# Side-chain preferences at a nanobody–glutaredoxin interface

The starting design is a nanobody (VHH) that rests its three CDR loops and part of its framework against a glutaredoxin domain-containing protein from Chloroflexota. Every structure and every effect on binding described here is a computed prediction, not a measurement.

Target sequence: MINETLEPIIMYKSTTCPHSWSVERWLKSKNINTTFINIDKEPGARAVVQSLNNGYASVPTLIFPDGTQLTEPSFRQLRHKLGIQSPTLSQRLKGLFGR

Starting design: QVQLQESGGGLVQPGGSLRLSCAASGSNSRLTLMGWYRQPPGKQREWVATIVYNGKAAYADSVKGRFAISRDNAKNTVYLQMNDLKPEDTAVYYCNAYSSSGESWGQGTQVTVSS

The two are predicted to dock like this:
């Protein structure tokens, strides 16, 4: 049983969206546990995003473990939402060296 | 690893109703997304509905207004209430979920809508 206490962020992305690329790279660089769903490849993913965003297939769209959502976020919004620097410092340090 | 077990499938007449259930086990974390897919005879698997941990739901156009997805977070169980069933709803219905170990699928439950 490994990593069972950490819940993934769900991030919807598209193949050619530069904003999706930059957020994906940032999340990976911080070792933030994230599952990526490509709306151009996964059946139904576009319709899910449209339902979550009042009809718009806006990406990136992130769903957090508490069920809240950020759509097309800035990095400031991401840092604020994640609380990266204060409550999870020991978690971040452990993640920097990977496994 | 998350294990998913579907139940509630069966034979029903057109216009009838069924309620599918899917219980998740083997996870200590919440399942942020749970959903239903179906595979009609001779066709590829298609998305039916998805529900977020907070209860927000999304549906395929072909089932909107007839199907309702819900979840019981205390039991890690997702439900699909299927009303006004039509022959084209005949399929094997699969539950899925996303967890820290990735995407997981159940083995499926058969729904047959036939007179």

Residues are numbered sequentially along each chain, not by an antibody scheme. In CDR1, R30 meets the target's E7 and P65, T32 lies on its strand residue I10, and L33 covers I10 and Y12. The binder's framework W47 sits against target G44, A47 and V48, at the start of a helix. CDR2 follows that helix to S51 and L52 and reaches across to target I63 and G67. In CDR3, Y98 rests on target I37, and E103 lies near target E42.

Each design adds one mutation to the best design so far, and only a mutation that ranks higher is carried forward.

## The target's strands and N-terminal loop

L31I alters a CDR1 leucine that has no consistent contact with the target. Predicted affinity is essentially unchanged. The backbone of I31 and the neighbouring T32 now hydrogen-bond to target E7, but contacts are lost at binder W47 and N54, so gains and losses may cancel.

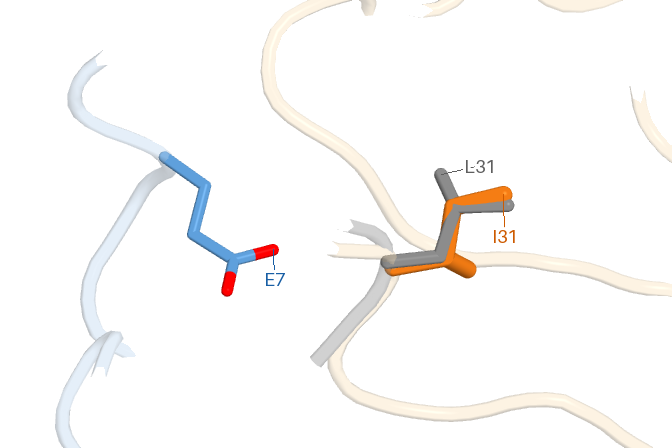
Close-up of L31I, with the old side chain in gray, the new one in orange and target E7 in blue. Only one of the repeated predictions is pictured each time, with dashes for its possible hydrogen bonds; the text follows the consensus of the predictions, so the two can differ.

S100K puts a lysine in CDR3, where serine only grazes target P8 and N33. The design ranks about level with the start. Lysine brushes target L6 and E7 as well, but forms no salt bridge, which probably leaves its charge with little to contribute.

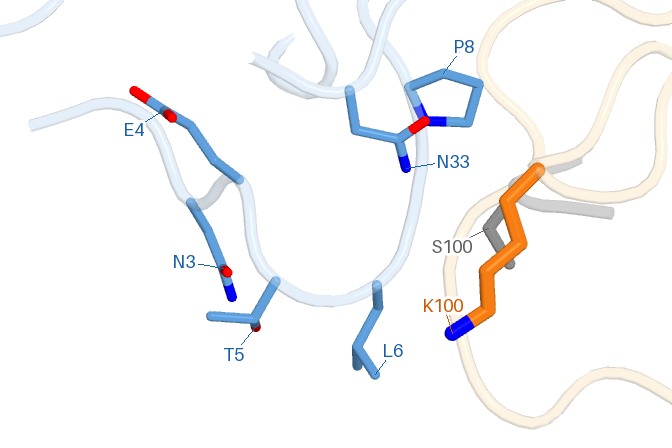
S100K with target residues including E4, L6, P8 and N33.

Y98D exchanges the CDR3 tyrosine lying on target I37 for aspartate. This is expected to be a far weaker binder, and the complex can no longer be modelled reliably. A short, charged side chain is plausibly a poor substitute for a ring covering a hydrophobic strand residue.

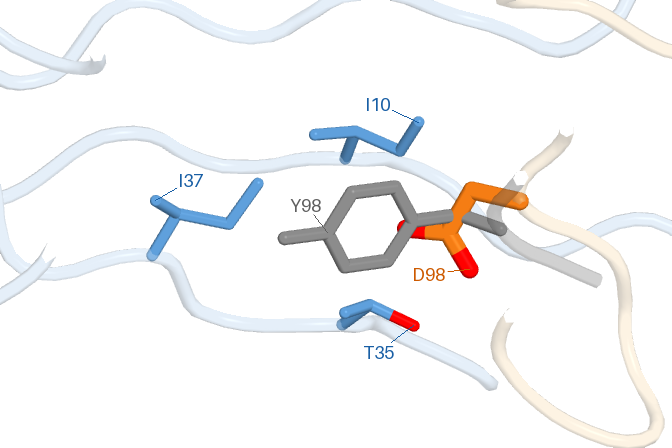
Y98D with target I10, T35 and I37.

In CDR1, L33F replaces the leucine that covers target I10 and Y12. Predicted affinity falls sharply, and no dependable binding arrangement emerges. Because phenylalanine is also hydrophobic, the likely difficulty is the shape of its rigid ring.

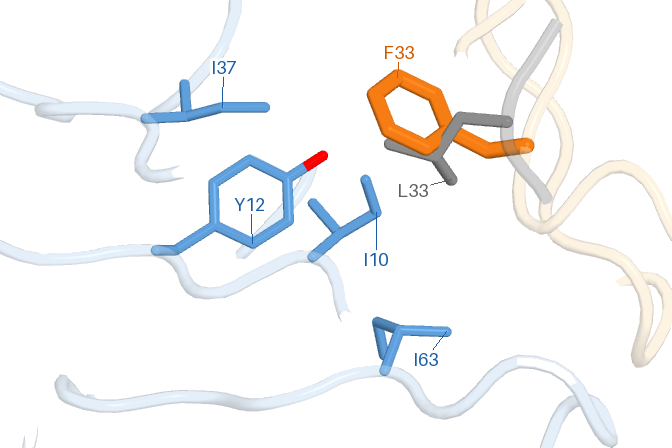
L33F with target I10, Y12, I37 and I63.

V52Q changes the CDR2 valine that sits against target I63. The mutation is expected to hurt. Glutamine still reaches I63, while binder T32 gains a hydrogen bond to the target's P8 backbone and binder R30 stops resting on P65. A polar amide probably suits this nonpolar surface less well than valine does.

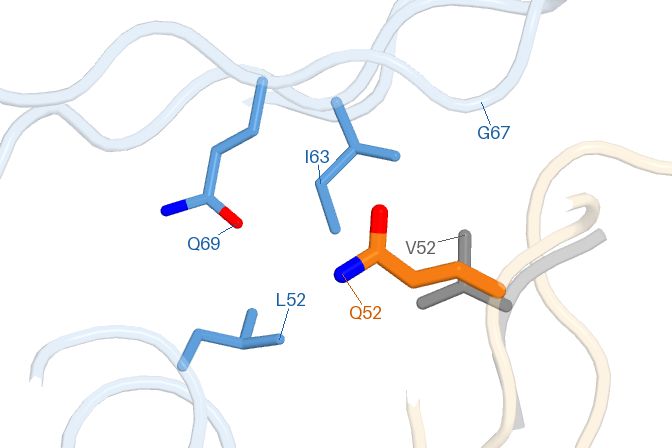
V52Q with target L52, I63, G67 and Q69.

S100T adds a methyl group to the serine that skims target P8 and N33. The ranking hardly moves. Threonine settles against target L6, and binder T32 picks up target I63, but these additions appear to be worth little.

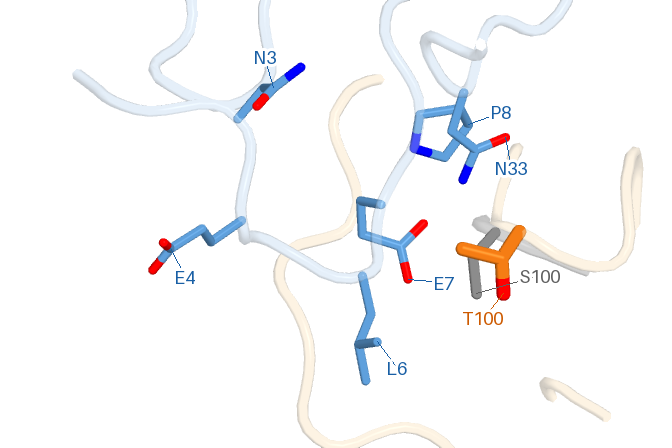
S100T with target residues including L6, E7, P8 and N33.

With L33W, tryptophan takes the leucine's place over target I10 and Y12. The design ranks lower. The new ring only brushes target Y12 and V48 and no longer covers I10, which suggests a poor fit. The contacts do not explain why it costs less than the smaller phenylalanine.

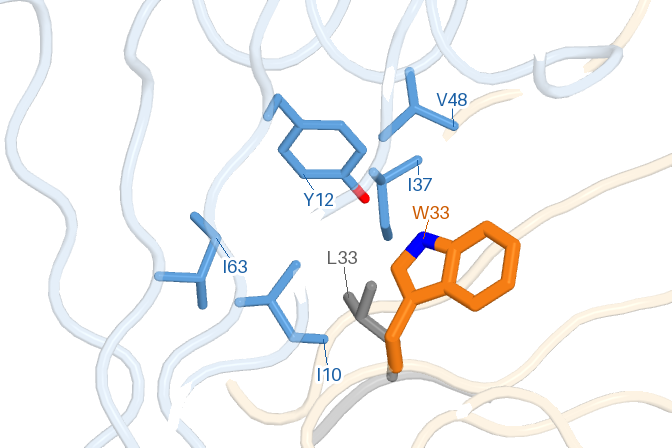
L33W with target I10, Y12, I37, V48 and I63.

S29H replaces a CDR1 serine in light contact with target E4 and E7. No appreciable change in affinity is predicted. Histidine stays loosely beside E7, apparently with room to spare. Elsewhere, binder T32 gains target I63, and R30 loses its hydrogen bond to the target's P65 backbone.

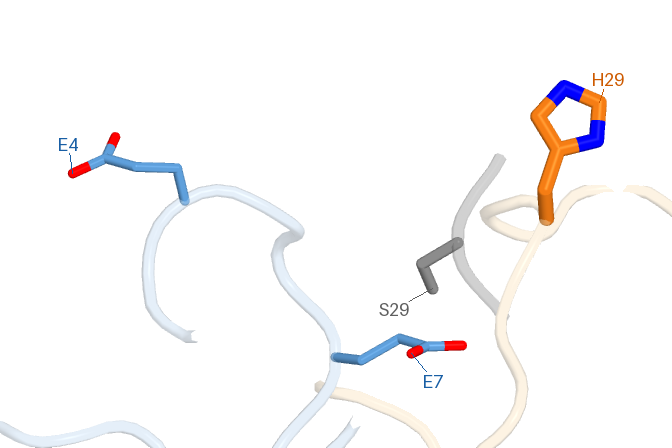
S29H with target E4 and E7.

L33Y substitutes tyrosine for the leucine on target I10 and Y12. A much weaker binder is expected, and its placement on the target is uncertain. All three aromatic replacements rank below leucine, suggesting that this patch prefers a branched aliphatic side chain.

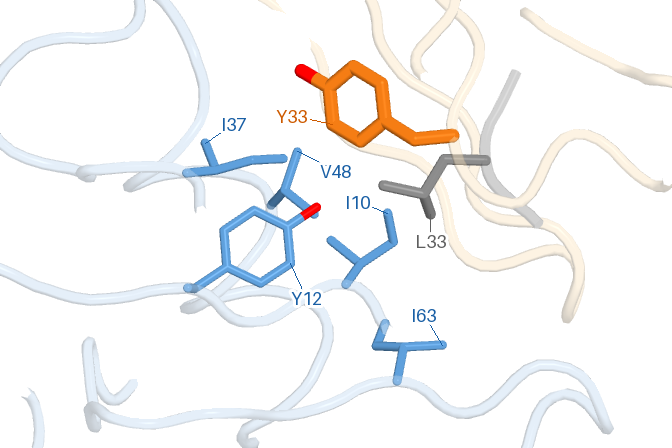
L33Y with target I10, Y12, I37, V48 and I63.

## CDR3 beside the target's I37 and E42

Y98N swaps the tyrosine on target I37 for a neutral asparagine. Predicted affinity is lower. N98 gives up I37 and merely grazes target E42, while binder R30 and L33 lose target P65 and Y12, respectively. Loss of the ring probably harms both replacements at this position, and aspartate may fare worse because it also brings negative charge near E42.

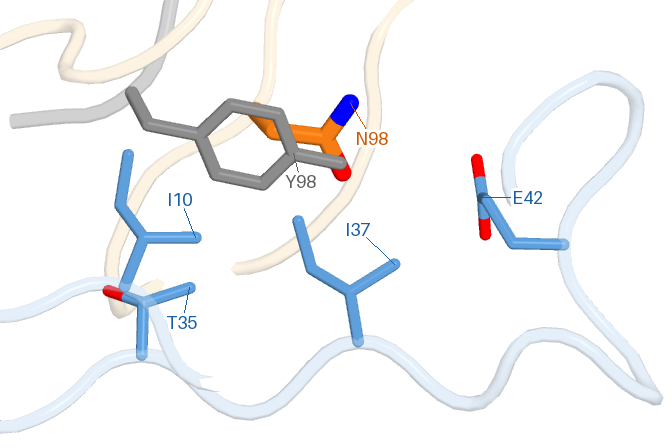
Y98N with target I10, T35, I37 and E42.

E103H replaces the CDR3 glutamate that lies close to the target's own glutamate, E42. The mutation is expected to help, and it is carried forward in the new best design so far. Histidine touches E42 only lightly here, so relief of charge repulsion is the likeliest explanation. Binder T32 also gains target I63 and R30 loses its bond to target P65, but the same changes accompany S29H without benefit.

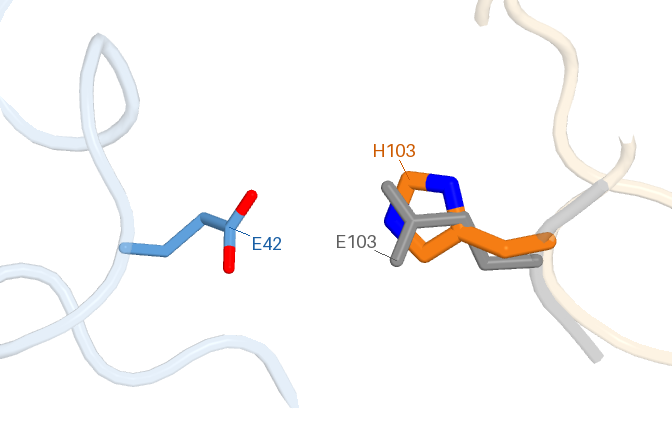
E103H with target E42.

## The target's helix and the rim of the interface

A58F, made on the design carrying E103H, enlarges a CDR2 alanine that lies against target A47 and V48. This design ranks far lower. The nanobody shifts and F58 lands on target L52, while binder T32, T50 and K56 lose their respective contacts with I63, V48 and L52. There seems to be too little room against the helix for a ring.

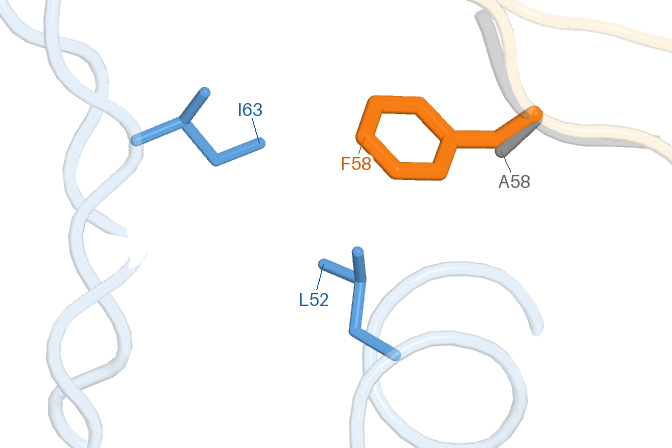
A58F with target L52 and I63, the earlier binder superimposed on the new pose.

K56N changes the CDR2 lysine that leans on target L52. Predicted affinity stays about the same. Asparagine contacts both S51 and L52 and hydrogen-bonds to the S51 backbone, but binder A57 loses its own bond to S51. One hydrogen bond appears to have been traded for another.

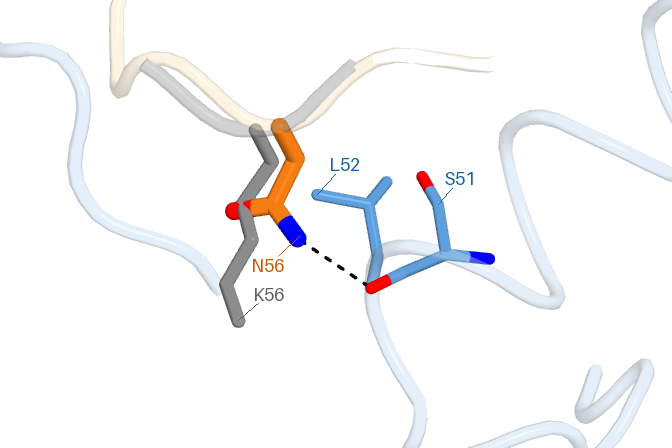
K56N with target S51 and L52.

H103F puts phenylalanine in place of the histidine that lightly touches target E42. The result is expected to be a weaker binder than the best design so far. F103 finds no stable partner, and the backbone bond from binder A57 to target S51 disappears. A ring alone seems insufficient beside a carboxylate, to which histidine can donate a hydrogen bond and phenylalanine cannot.

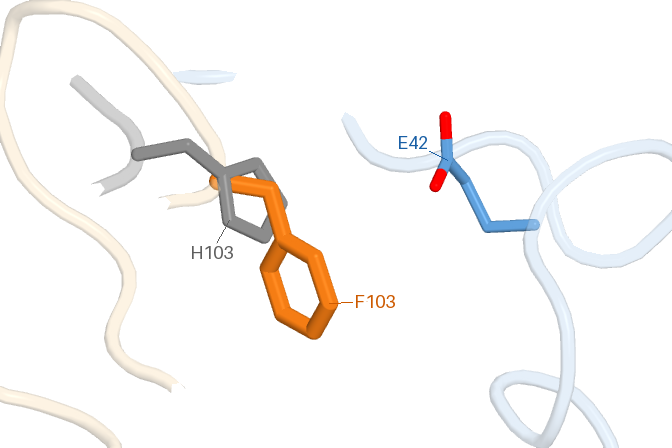
H103F with target E42.

S29A removes the hydroxyl from the CDR1 serine that now grazes only target E7. The design ranks lower. Alanine makes no lasting contact, and binder T32 loses target I63. Since histidine is tolerated here in the starting design, a polar group near E7 may be useful, although such light contacts are thin evidence.

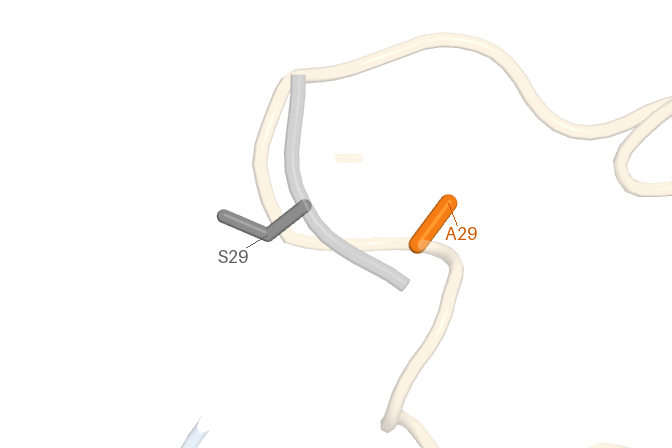
S29A, with the earlier binder superimposed on the new pose.

## The hydrophobic patch and its border

V52T turns one methyl group of the valine on target I63 into a hydroxyl. Predicted affinity drops. Threonine only skims target I63 and G67, and binder Y98 loses target T35, although T32 gains contacts with target P8 and P65. Threonine has nearly the shape of valine, so this result, like V52Q, points to polarity as the problem.

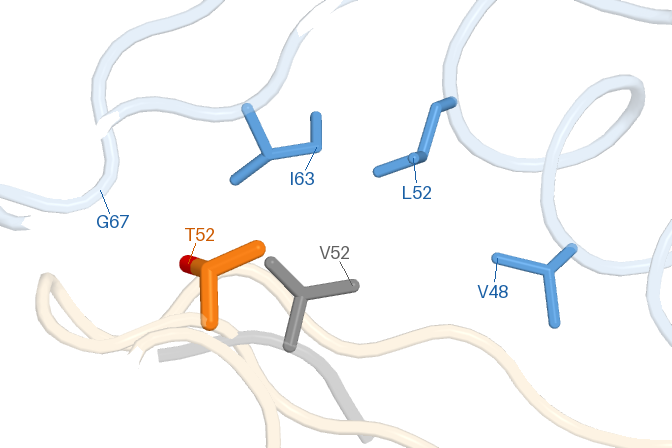
V52T with target V48, L52, I63 and G67.

T32L replaces the CDR1 threonine that lies on target I10 and I63. This is expected to be a stronger binder, and T32L joins E103H in the best design so far. Leucine keeps both isoleucine contacts, while binder R30 gains hydrogen bonds to the backbone of target P65 and D66, and V52 reaches target L52. The larger, nonpolar side chain probably fills the patch better and may help seat its neighbours.

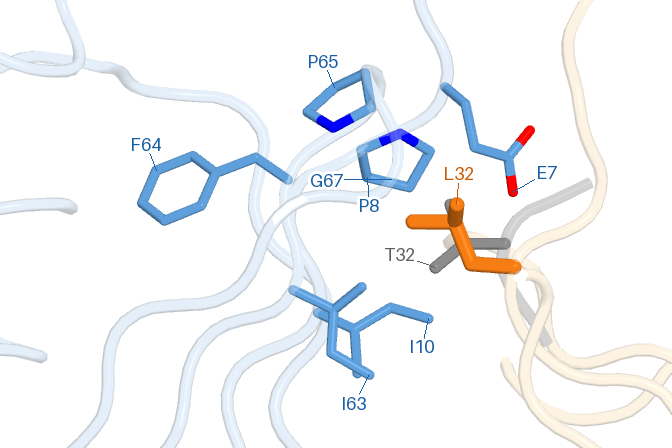
T32L with target residues including P8, I10, I63 and P65.

T50F introduces phenylalanine where a CDR2 threonine meets target V48. The mutation is expected to hurt badly. F50 still contacts V48, but binder W47 exchanges target P43 for V48, and R30 loses its hold on target D66. As with A58F, added bulk against the helix may disturb the wider fit.

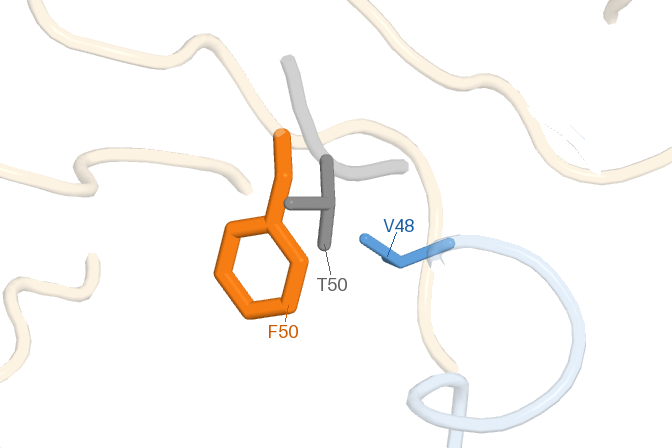
T50F with target V48.

S100H changes the CDR3 serine, which now brushes target P8 and T35. The design ranks on a par with the best design so far, and the mutation is not kept. Histidine makes only glancing contact with target L6, P8, N33 and T35, consistent with a tolerant position at the edge of the interface.

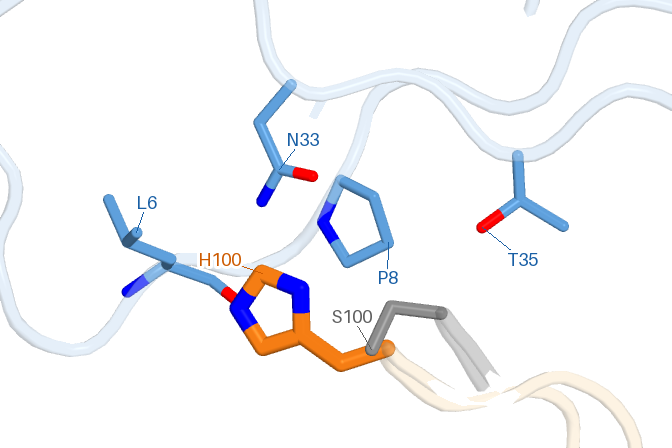
S100H with target L6, P8, N33 and T35.

## The interface as a whole

The best design overall carries T32L and E103H. It ranks far higher than the starting design, and its interface is predicted with confidence.

Final design: QVQLQESGGGLVQPGGSLRLSCAASGSNSRLLLMGWYRQPPGKQREWVATIVYNGKAAYADSVKGRFAISRDNAKNTVYLQMNDLKPEDTAVYYCNAYSSSGHSWGQGTQVTVSS

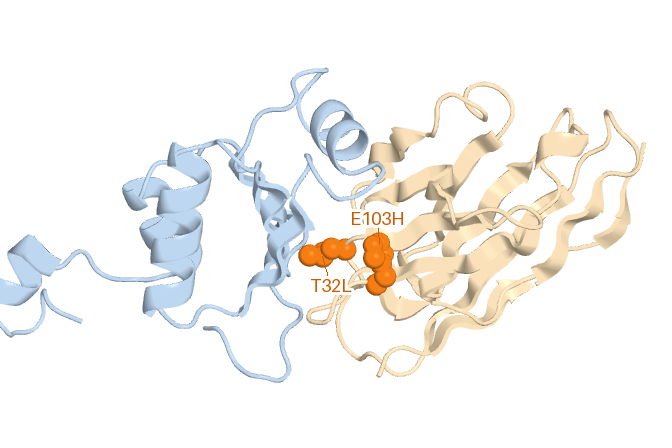
The final complex, with the target in pale blue, the binder in pale orange and the side chains that differ from the start as orange spheres.

The predictions favor a binder that covers the target's hydrophobic surface with nonpolar side chains of moderate size. In the final design, binder L32 lies on target I10 and I63, L33 on I10, and V52 on L52. Tyrosine is preferred at binder position 98, where it spans target T35, I37 and E42. Beside the acidic E42, histidine at position 103 is favored over glutamate or phenylalanine, and in the final model it forms a hydrogen bond to that residue.

Along the target's helix, the predictions favor keeping binder T50 and A58 small. Binder W47 covers target P43, G44 and A47, the A57 backbone bonds to target S51, and R30 bonds to the backbone of target P65 and D66, although no mutation tests these three binder residues. Positions 31, 56 and 100 accept the substitutions tried with little effect, and position 29 appears to prefer a polar residue.

The changes to avoid, as far as predicted affinity goes, are aromatic rings at binder positions 33, 50 and 58, polar side chains at 52, short polar replacements for Y98, and negative charge near the target's E42.